# Side-chain replacements in a nanobody against Trichinella major sperm protein

Target, major sperm protein from Trichinella (possibly one domain of it): MEKNSEEIAVIPKGDIWLNWPCLGDQVTNMQIINTGNRPLAWQLSSNHEERYQFMPSRGSLLGNSSVKVCITVKAFSLEAENLELIDDEIIVQWVEDREQRAKFNPKLFDQAKAKWKSVRVRYNA

Starting nanobody, with residues numbered sequentially along the chain: DVQLQESGGGLVQAGGSLRLSCAASGSISNFVFMGWWRQAPGKEREFVARIYSTGRITLADSVKGRFTISIDSAENTLALQMNRLKPEDTAVYYCFALISWHYWGQGTQVTVSS

Predicted complex (target, then binder):
Amino acid sequence: MEKNSEEIAVIPKGDIWLNWPCLGDQVTNMQIINTGNRPLAWQLSSNHEERYQFMPSRGSLLGNSSVKVCITVKAFSLEAENLELIDDEIIVQWVEDREQRAKFNPKLFDQAKAKWKSVRVRYNA
Amino acid sequence: DVQLQESGGGLVQAGGSLRLSCAASGSISNFVFMGWWRQAPGKEREFVARIYSTGRITLADSVKGRFTISIDSAENTLALQMNRLKPEDTAVYYCFALISWHYWGQGTQVTVSS
Repeated sequence: MEKNSEEIAVIPKGDIWLNWPCLGDQVTNMQIINTGNRPLAWQLSSNHEERYQFMPSRGSLLGNSSVKVCITVKAFSLEAENLELIDDEIIVQWVEDREQRAKFNPKLFDQAKAKWKSVRVRYNA
Repeated sequence: DVQLQESGGGLVQAGGSLRLSCAASGSISNFVFMGWWRQAPGKEREFVARIYSTGRITLADSVKGRFTISIDSAENTLALQMNRLKPEDTAVYYCFALISWHYWGQGTQVTVSS
């Protein structure tokens, strides 16, 4: 079990909601919070990388700090318009920055196994 | 950095089978998930199949029952077995991995003739 670290909290705590149909780009936000005292490096991905973009998508978080991320979803369609087949997730990965630098160092992810959690993306009909 | 290289694409008649492979140049031991996406000319890249490090598998509805995804940990490779191929499966197929970062392969062409 690599997730459920107390260090990273995400707002909204539950699912991220967007609108269906997704005929054009939609934008929403999430907040990533480092609730611990140690600096962290963080990065975002999605299990649907073809349609989700993040700004910023990676960075550093000092202890007890946060960042707001803009999430963009590109227009897409579903076969048969079956929304219950949507399994979209945003994946937050993080590692401790033992050197306690404020500047993002991607090599930290090569040197240690990242913790991660996912946030489900849901679509209102 | 990890590099992903696809192989196994080609031309096949409808109803036929192909097996795609994706070799990773670096370790995949810490992967979160790996998978296959595809893109036909003039269309958006679309999800095909995904396997998580937990063993959870998700398939696009259009390929369920026809495609099978697997990982061979000993060979550090991801595979996609494609059976009962249809002309609408024609596309460039891309390997994807989320490990230390997200990585895409360069793609391999699959062409299904009627």

Every structure and effect reported here comes from computational prediction, not measurement.

## CDR2 and CDR3 against the target's strands and loops

The first design made the replacement T58K in the binder's CDR2, where threonine only grazed target D87. Introduced into the parent sequence, T58K produced a predicted loss in binding. Despite its complementary charge, lysine also just brushed D87. Contacts shifted elsewhere, and binder W37 lost its hydrogen bond and packing with target E50, which may explain the cost.

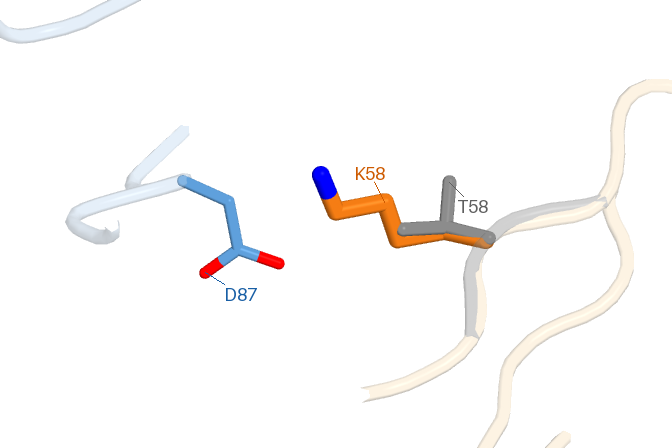
T58K beside target D87, with the old binder laid onto the new pose, the old side chain gray, the new one orange and target residues blue. Here and below, any dashes link polar atoms that lie close in one sampled model; a bond that most other predictions lack is treated as absent in the text.

L98R changed a CDR3 leucine that packed against target S45 and I91, both on strands. The variant showed much poorer predicted binding, and no reliable pose emerged. A long, charged side chain was probably ill suited to a spot where leucine covered nonpolar surface.

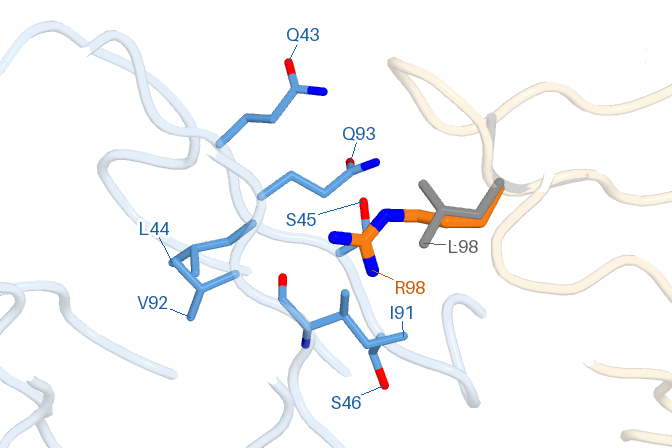
L98R, laid onto the earlier design's pose, among target residues including S45, I91 and Q93.

R50K altered a CDR2 arginine that lay against target N47, hydrogen-bonded to its backbone and formed a salt bridge with target D87. In terms of predicted binding, R50K made the binder far inferior to the parent sequence. The complex could not be modelled with confidence. Lysine kept the charge but lacked arginine's flat, branched guanidinium group, which was probably needed to engage both partners at once.

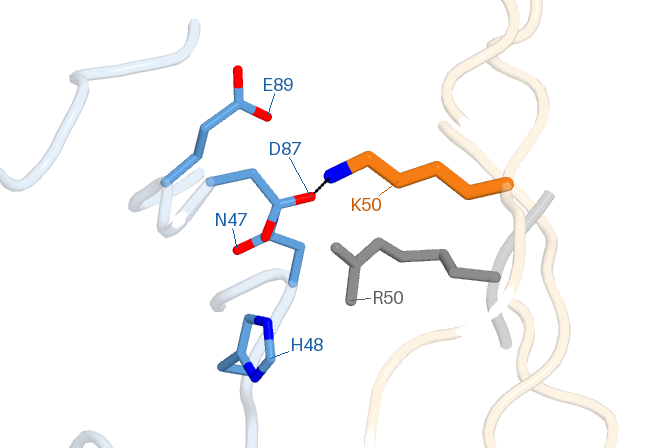
R50K with target N47, H48, D87 and E89.

Nearby, Y52R replaced a binder tyrosine that hydrogen-bonded to target N47 and E89. The predicted effect on target engagement was a large reduction, with no dependable placement of the binder. Although arginine could in principle pair with E89, the site seemed to call for a hydroxyl held in position by a rigid ring.

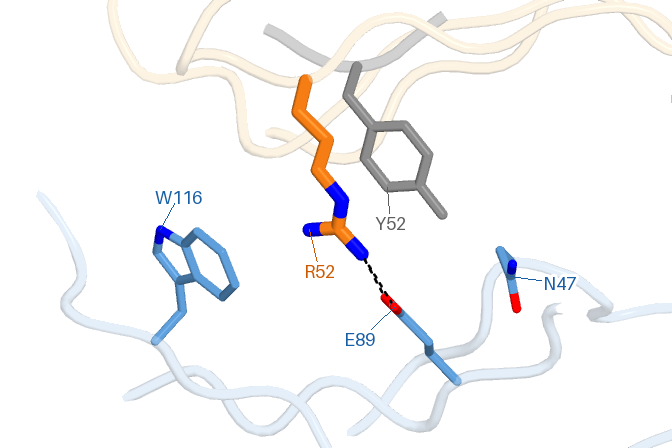
Y52R with target N47, E89 and W116.

W101G removed a CDR3 indole ring that rested on target Q43 and R58. Against the parent sequence, the variant lost on predicted affinity. Glycine kept only a marginal contact with Q43, although binder H102 gained packing on target S45. The broad ring had probably been useful as a cover for the two long target side chains.

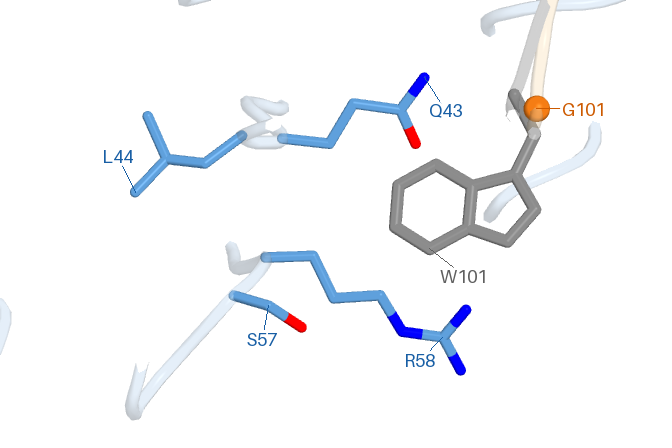
W101G with target Q43, L44, S57 and R58.

## CDR1 and the end of CDR3

V32Q changed a CDR1 valine that packed on target W116. As a result, predicted affinity was lost. Glutamine still lay against W116, and some new contacts appeared elsewhere, but the hydrogen bond from binder Y52 to target E89 disappeared, as did the packing of binder N30 on target K113 and binder F33 on target S46. The longer, polar side chain may have nudged its neighbours out of place.

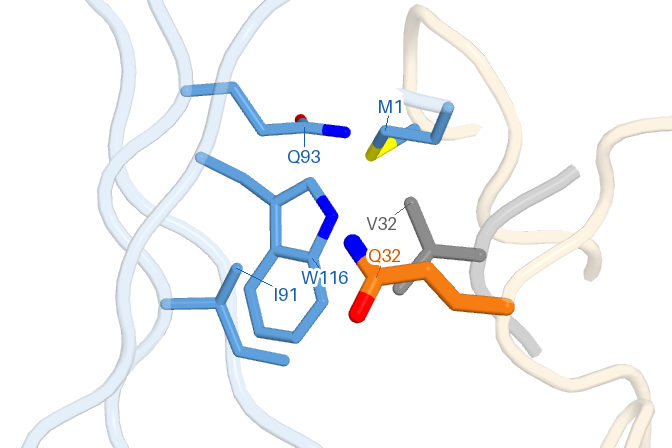
V32Q with target M1, I91, Q93 and W116.

H102R replaced a CDR3 histidine that hydrogen-bonded to target S45 and E49 and packed on the latter. Introduced into the parent sequence, it produced a predicted gain in binding. Arginine kept the hydrogen bond to S45, packed on both residues, formed a salt bridge with E49 and reached the backbone of target L44 with another hydrogen bond. Its length and dependable positive charge likely suited this acidic spot better than a mostly neutral histidine. The H102R design became the parent sequence.

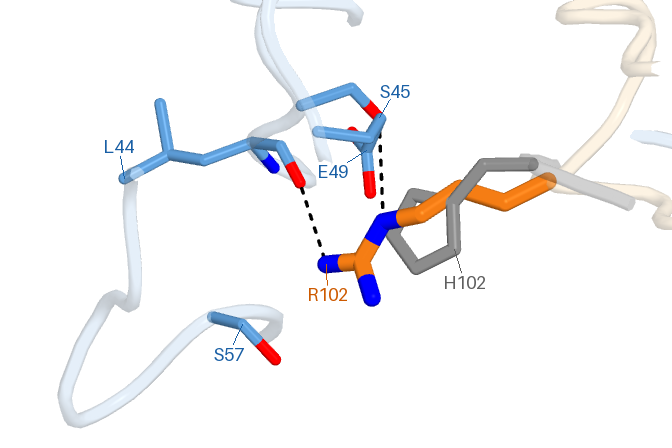
H102R with target L44, S45, E49 and S57.

F33T changed a CDR1 phenylalanine that packed on target S46, N47 and I91. The variant showed much poorer predicted binding and had no trustworthy pose. Threonine, short and partly polar, probably supplied too little hydrophobic bulk to fill this space.

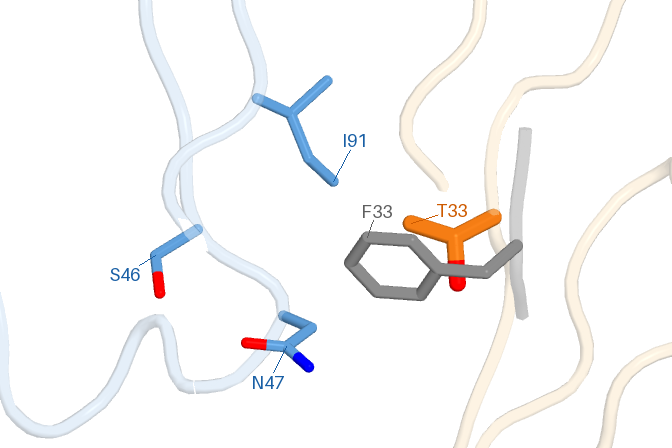
F33T with target S46, N47 and I91.

## Along the CDR3 loop

S100Q lengthened a binder serine that packed on target F109 and hydrogen-bonded to target D110, both helical residues, while its backbone bonded to target Q43. In terms of predicted binding, S100Q made the binder inferior to the parent sequence. Glutamine preserved these contacts, but binder W101 picked up target F104, P106 and F109, and binder R102 stopped packing on target E49. The loop may have shifted to accommodate the larger residue, though the contacts offered no clear explanation.

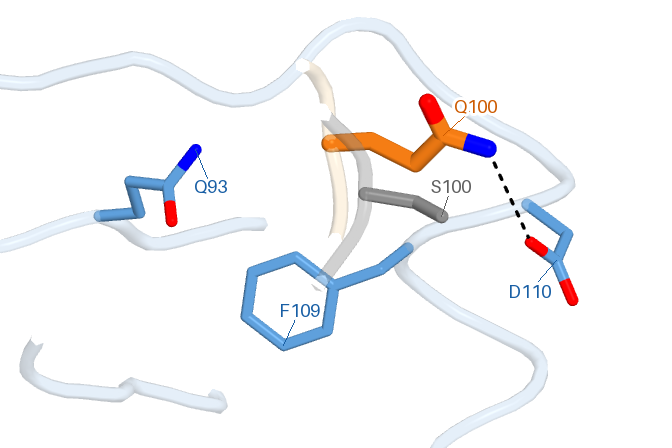
S100Q with target Q93, F109 and D110.

L98F put an aromatic ring in place of the binder leucine, which in this parent sequence packed on target S45, I91 and Q93. Predicted target engagement was greatly reduced. Phenylalanine touched the same residues, but binder R102 lost its hydrogen bond to the backbone of target L44. Hydrophobicity alone was apparently not enough, and the larger, flat ring may have fitted poorly.

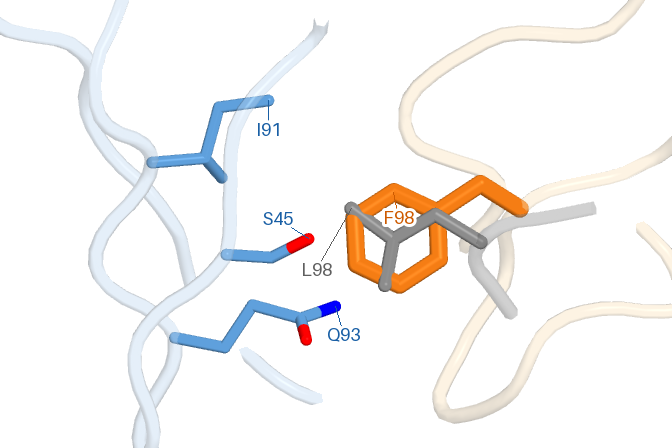
L98F with target S45, I91 and Q93.

F96W enlarged a binder ring that packed on target E49. Against the parent sequence, the variant lost heavily on predicted affinity. Tryptophan packed on target N47 instead, and binder W37 lost its hydrogen bond to target E50 while binder F47 left target H48. The extra bulk probably disturbed the way these framework residues met the target loop.

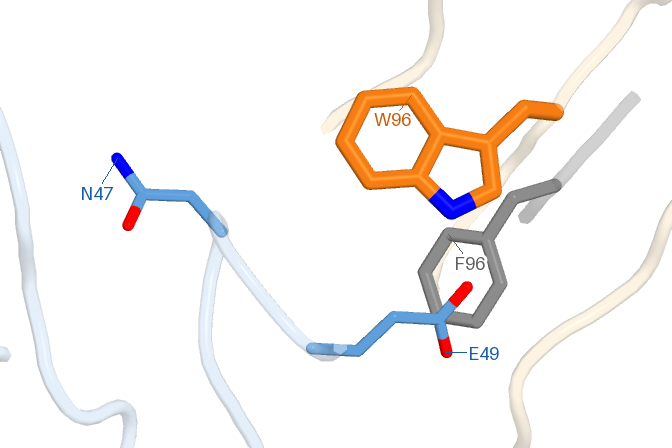
F96W with target N47 and E49.

F96A cut the same binder side chain, which lay on target E49, down to a methyl group. As a result, much of the predicted affinity was lost. Alanine made no consistent target contact, and binder W37 lost both its packing and its hydrogen bond with target E50. Taken with F96W, this suggested that phenylalanine was the size needed to seat the target loop against the framework.

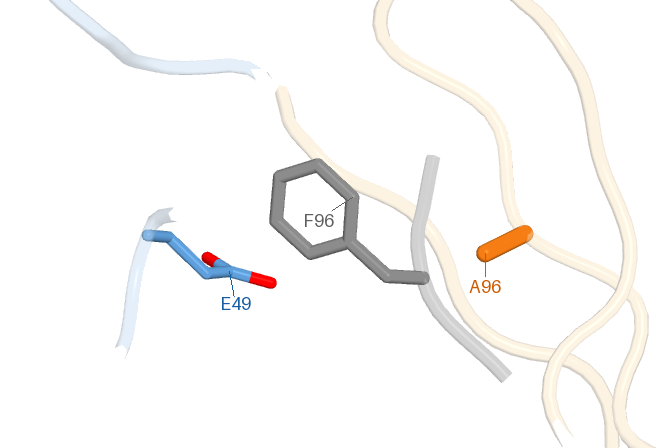
F96A with target E49.

## Aromatic, aliphatic and charged contacts across the loops

Y52S shortened the binder tyrosine that hydrogen-bonded to target N47 and E89. Introduced into the parent sequence, it produced a large predicted loss in binding and left the pose uncertain. Serine retained a hydroxyl but probably could not reach those partners. As with Y52R, hydrogen-bonding ability without tyrosine's shape seemed insufficient.

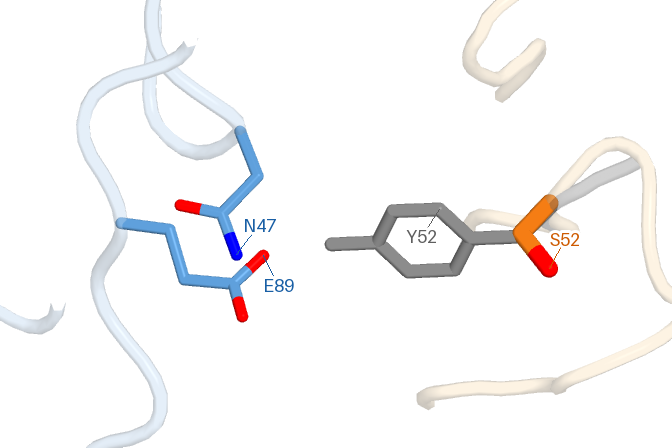
Y52S, laid onto the earlier design's pose, with target N47 and E89.

W101Y exchanged the binder tryptophan lying on target Q43 and R58 for another aromatic residue. The variant showed much poorer predicted binding. Tyrosine only skimmed target Q43, R58 and P106, so, like glycine, it apparently could not reproduce the indole's packing. The contacts did not explain why this loss was larger than that from W101G, which was made in a different parent sequence.

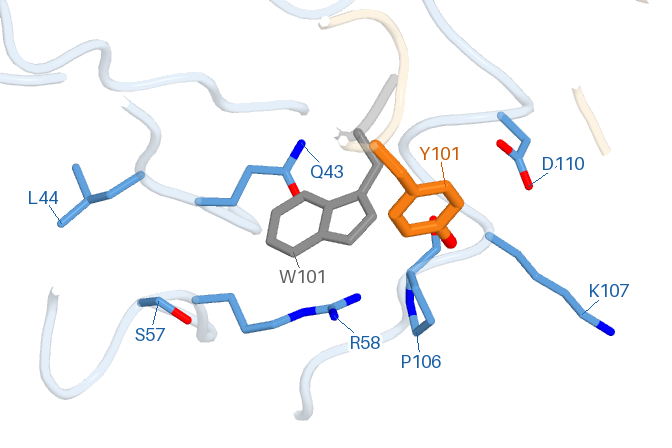
W101Y among target residues including Q43, R58 and P106.

L98D brought a negative charge to the binder position that packed on target S45, I91 and Q93. In terms of predicted binding, it made the binder far inferior to the parent sequence, and no convincing complex was obtained. Burying a carboxylate against I91 would likely mean shedding water with little in return.

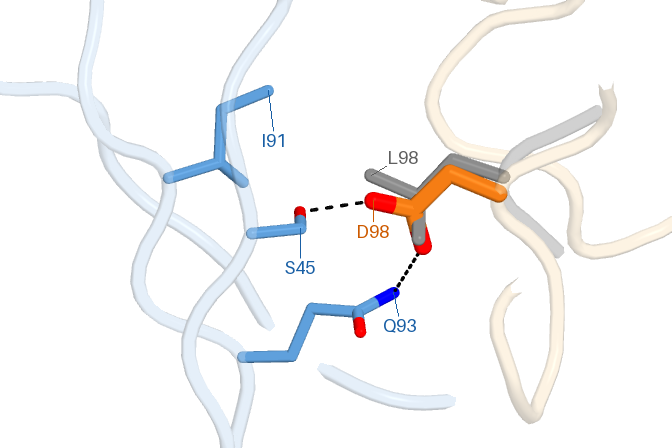
L98D with target S45, I91 and Q93.

R50K was then tried in the parent sequence carrying H102R, where binder R50 still held the backbone of target N47 and paired with target D87. Predicted target engagement was again greatly reduced, with no reliable pose. The added arginine in CDR3 apparently could not make up for losing this one.

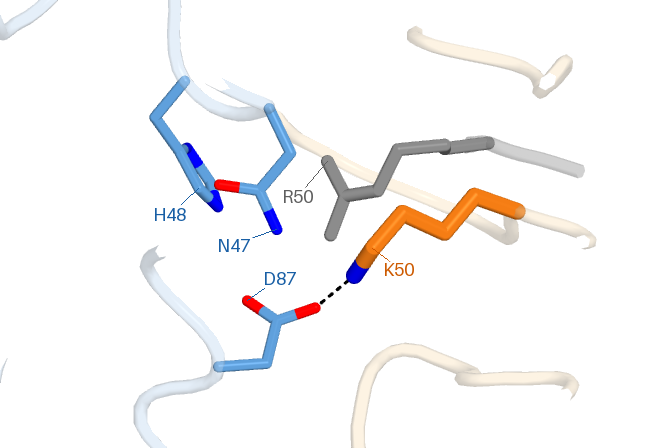
R50K with target N47, H48 and D87.

R56L removed a CDR2 arginine that formed a salt bridge with target E89. Against the parent sequence, the variant roughly tied on predicted affinity. Leucine had no lasting target contact, and a hydrogen bond that binder T58 made to target D87 in this parent also disappeared. Both interactions may have been exposed to water and worth little. The replacement was not carried forward.

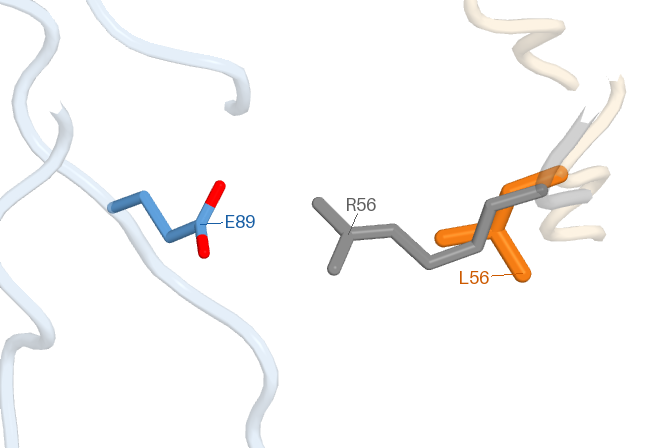
R56L with target E89.

F33L put an aliphatic side chain in place of the binder ring that packed on target S46, N47 and I91. As a result, predicted affinity was gained. Leucine packed only on N47, while neighbouring binder V32 now reached I91. Leucine may have kept the hydrophobic bulk that threonine lacked while letting CDR1 settle more comfortably than phenylalanine did. F33L joined H102R in the parent sequence.

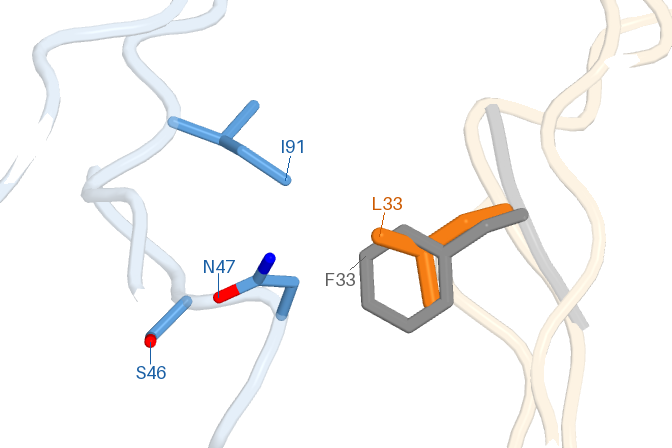
F33L with target S46, N47 and I91.

L98Q placed a neutral, polar side chain where the binder leucine packed on target S45, I91 and Q93. Introduced into the parent sequence, it produced a large predicted loss in binding, and the binder could not be placed with confidence. Together with the arginine, phenylalanine and aspartate variants, this suggested that the site needed both leucine's nonpolar character and its shape.

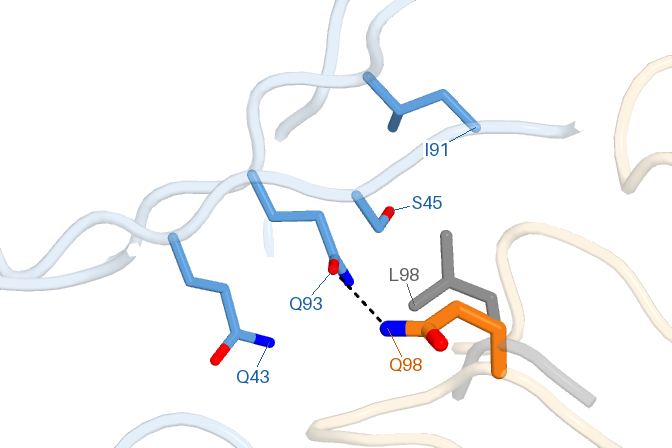
L98Q with target Q43, S45, I91 and Q93.

## The interface as a whole

The best design overall was F33L+H102R. It was predicted to bind better than the starting nanobody, and its interface was modelled with moderate confidence.

Its sequence: DVQLQESGGGLVQAGGSLRLSCAASGSISNFVLMGWWRQAPGKEREFVARIYSTGRITLADSVKGRFTISIDSAENTLALQMNRLKPEDTAVYYCFALISWRYWGQGTQVTVSS

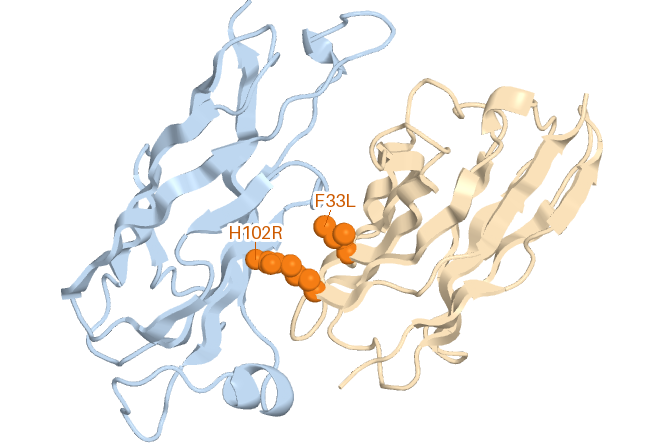
The whole final complex, with the target pale blue, the binder pale orange and the side chains of F33L+H102R as orange spheres.

The predictions favored a closely fitted hydrophobic group on the target strands. Binder position 98 needed leucine over target S45, I91 and Q93, while leucine at 33 lay on target N47 and valine at 32 on target I91, Q93 and W116. Phenylalanine at binder position 96 covered target E49, and tryptophan at 101 covered target Q43 and R58.

Around these, the predictions favored polar side chains with specific reach: arginine at binder position 102 for target E49, S45 and the L44 backbone, arginine at 50 for target D87 and the N47 backbone, and tyrosine at 52 for target N47 and E89. Serine was preferred to glutamine at binder position 100, whereas the salt bridge from binder R56 appeared dispensable.

The predictions argued against polar, charged or bulkier residues at binder position 98, threonine at 33, glutamine at 32, a larger or smaller side chain at 96, and lysine at 58 merely because an acid lay nearby. They also discouraged assuming that similar residues were interchangeable, since lysine did not stand in for binder R50, nor tyrosine for binder W101.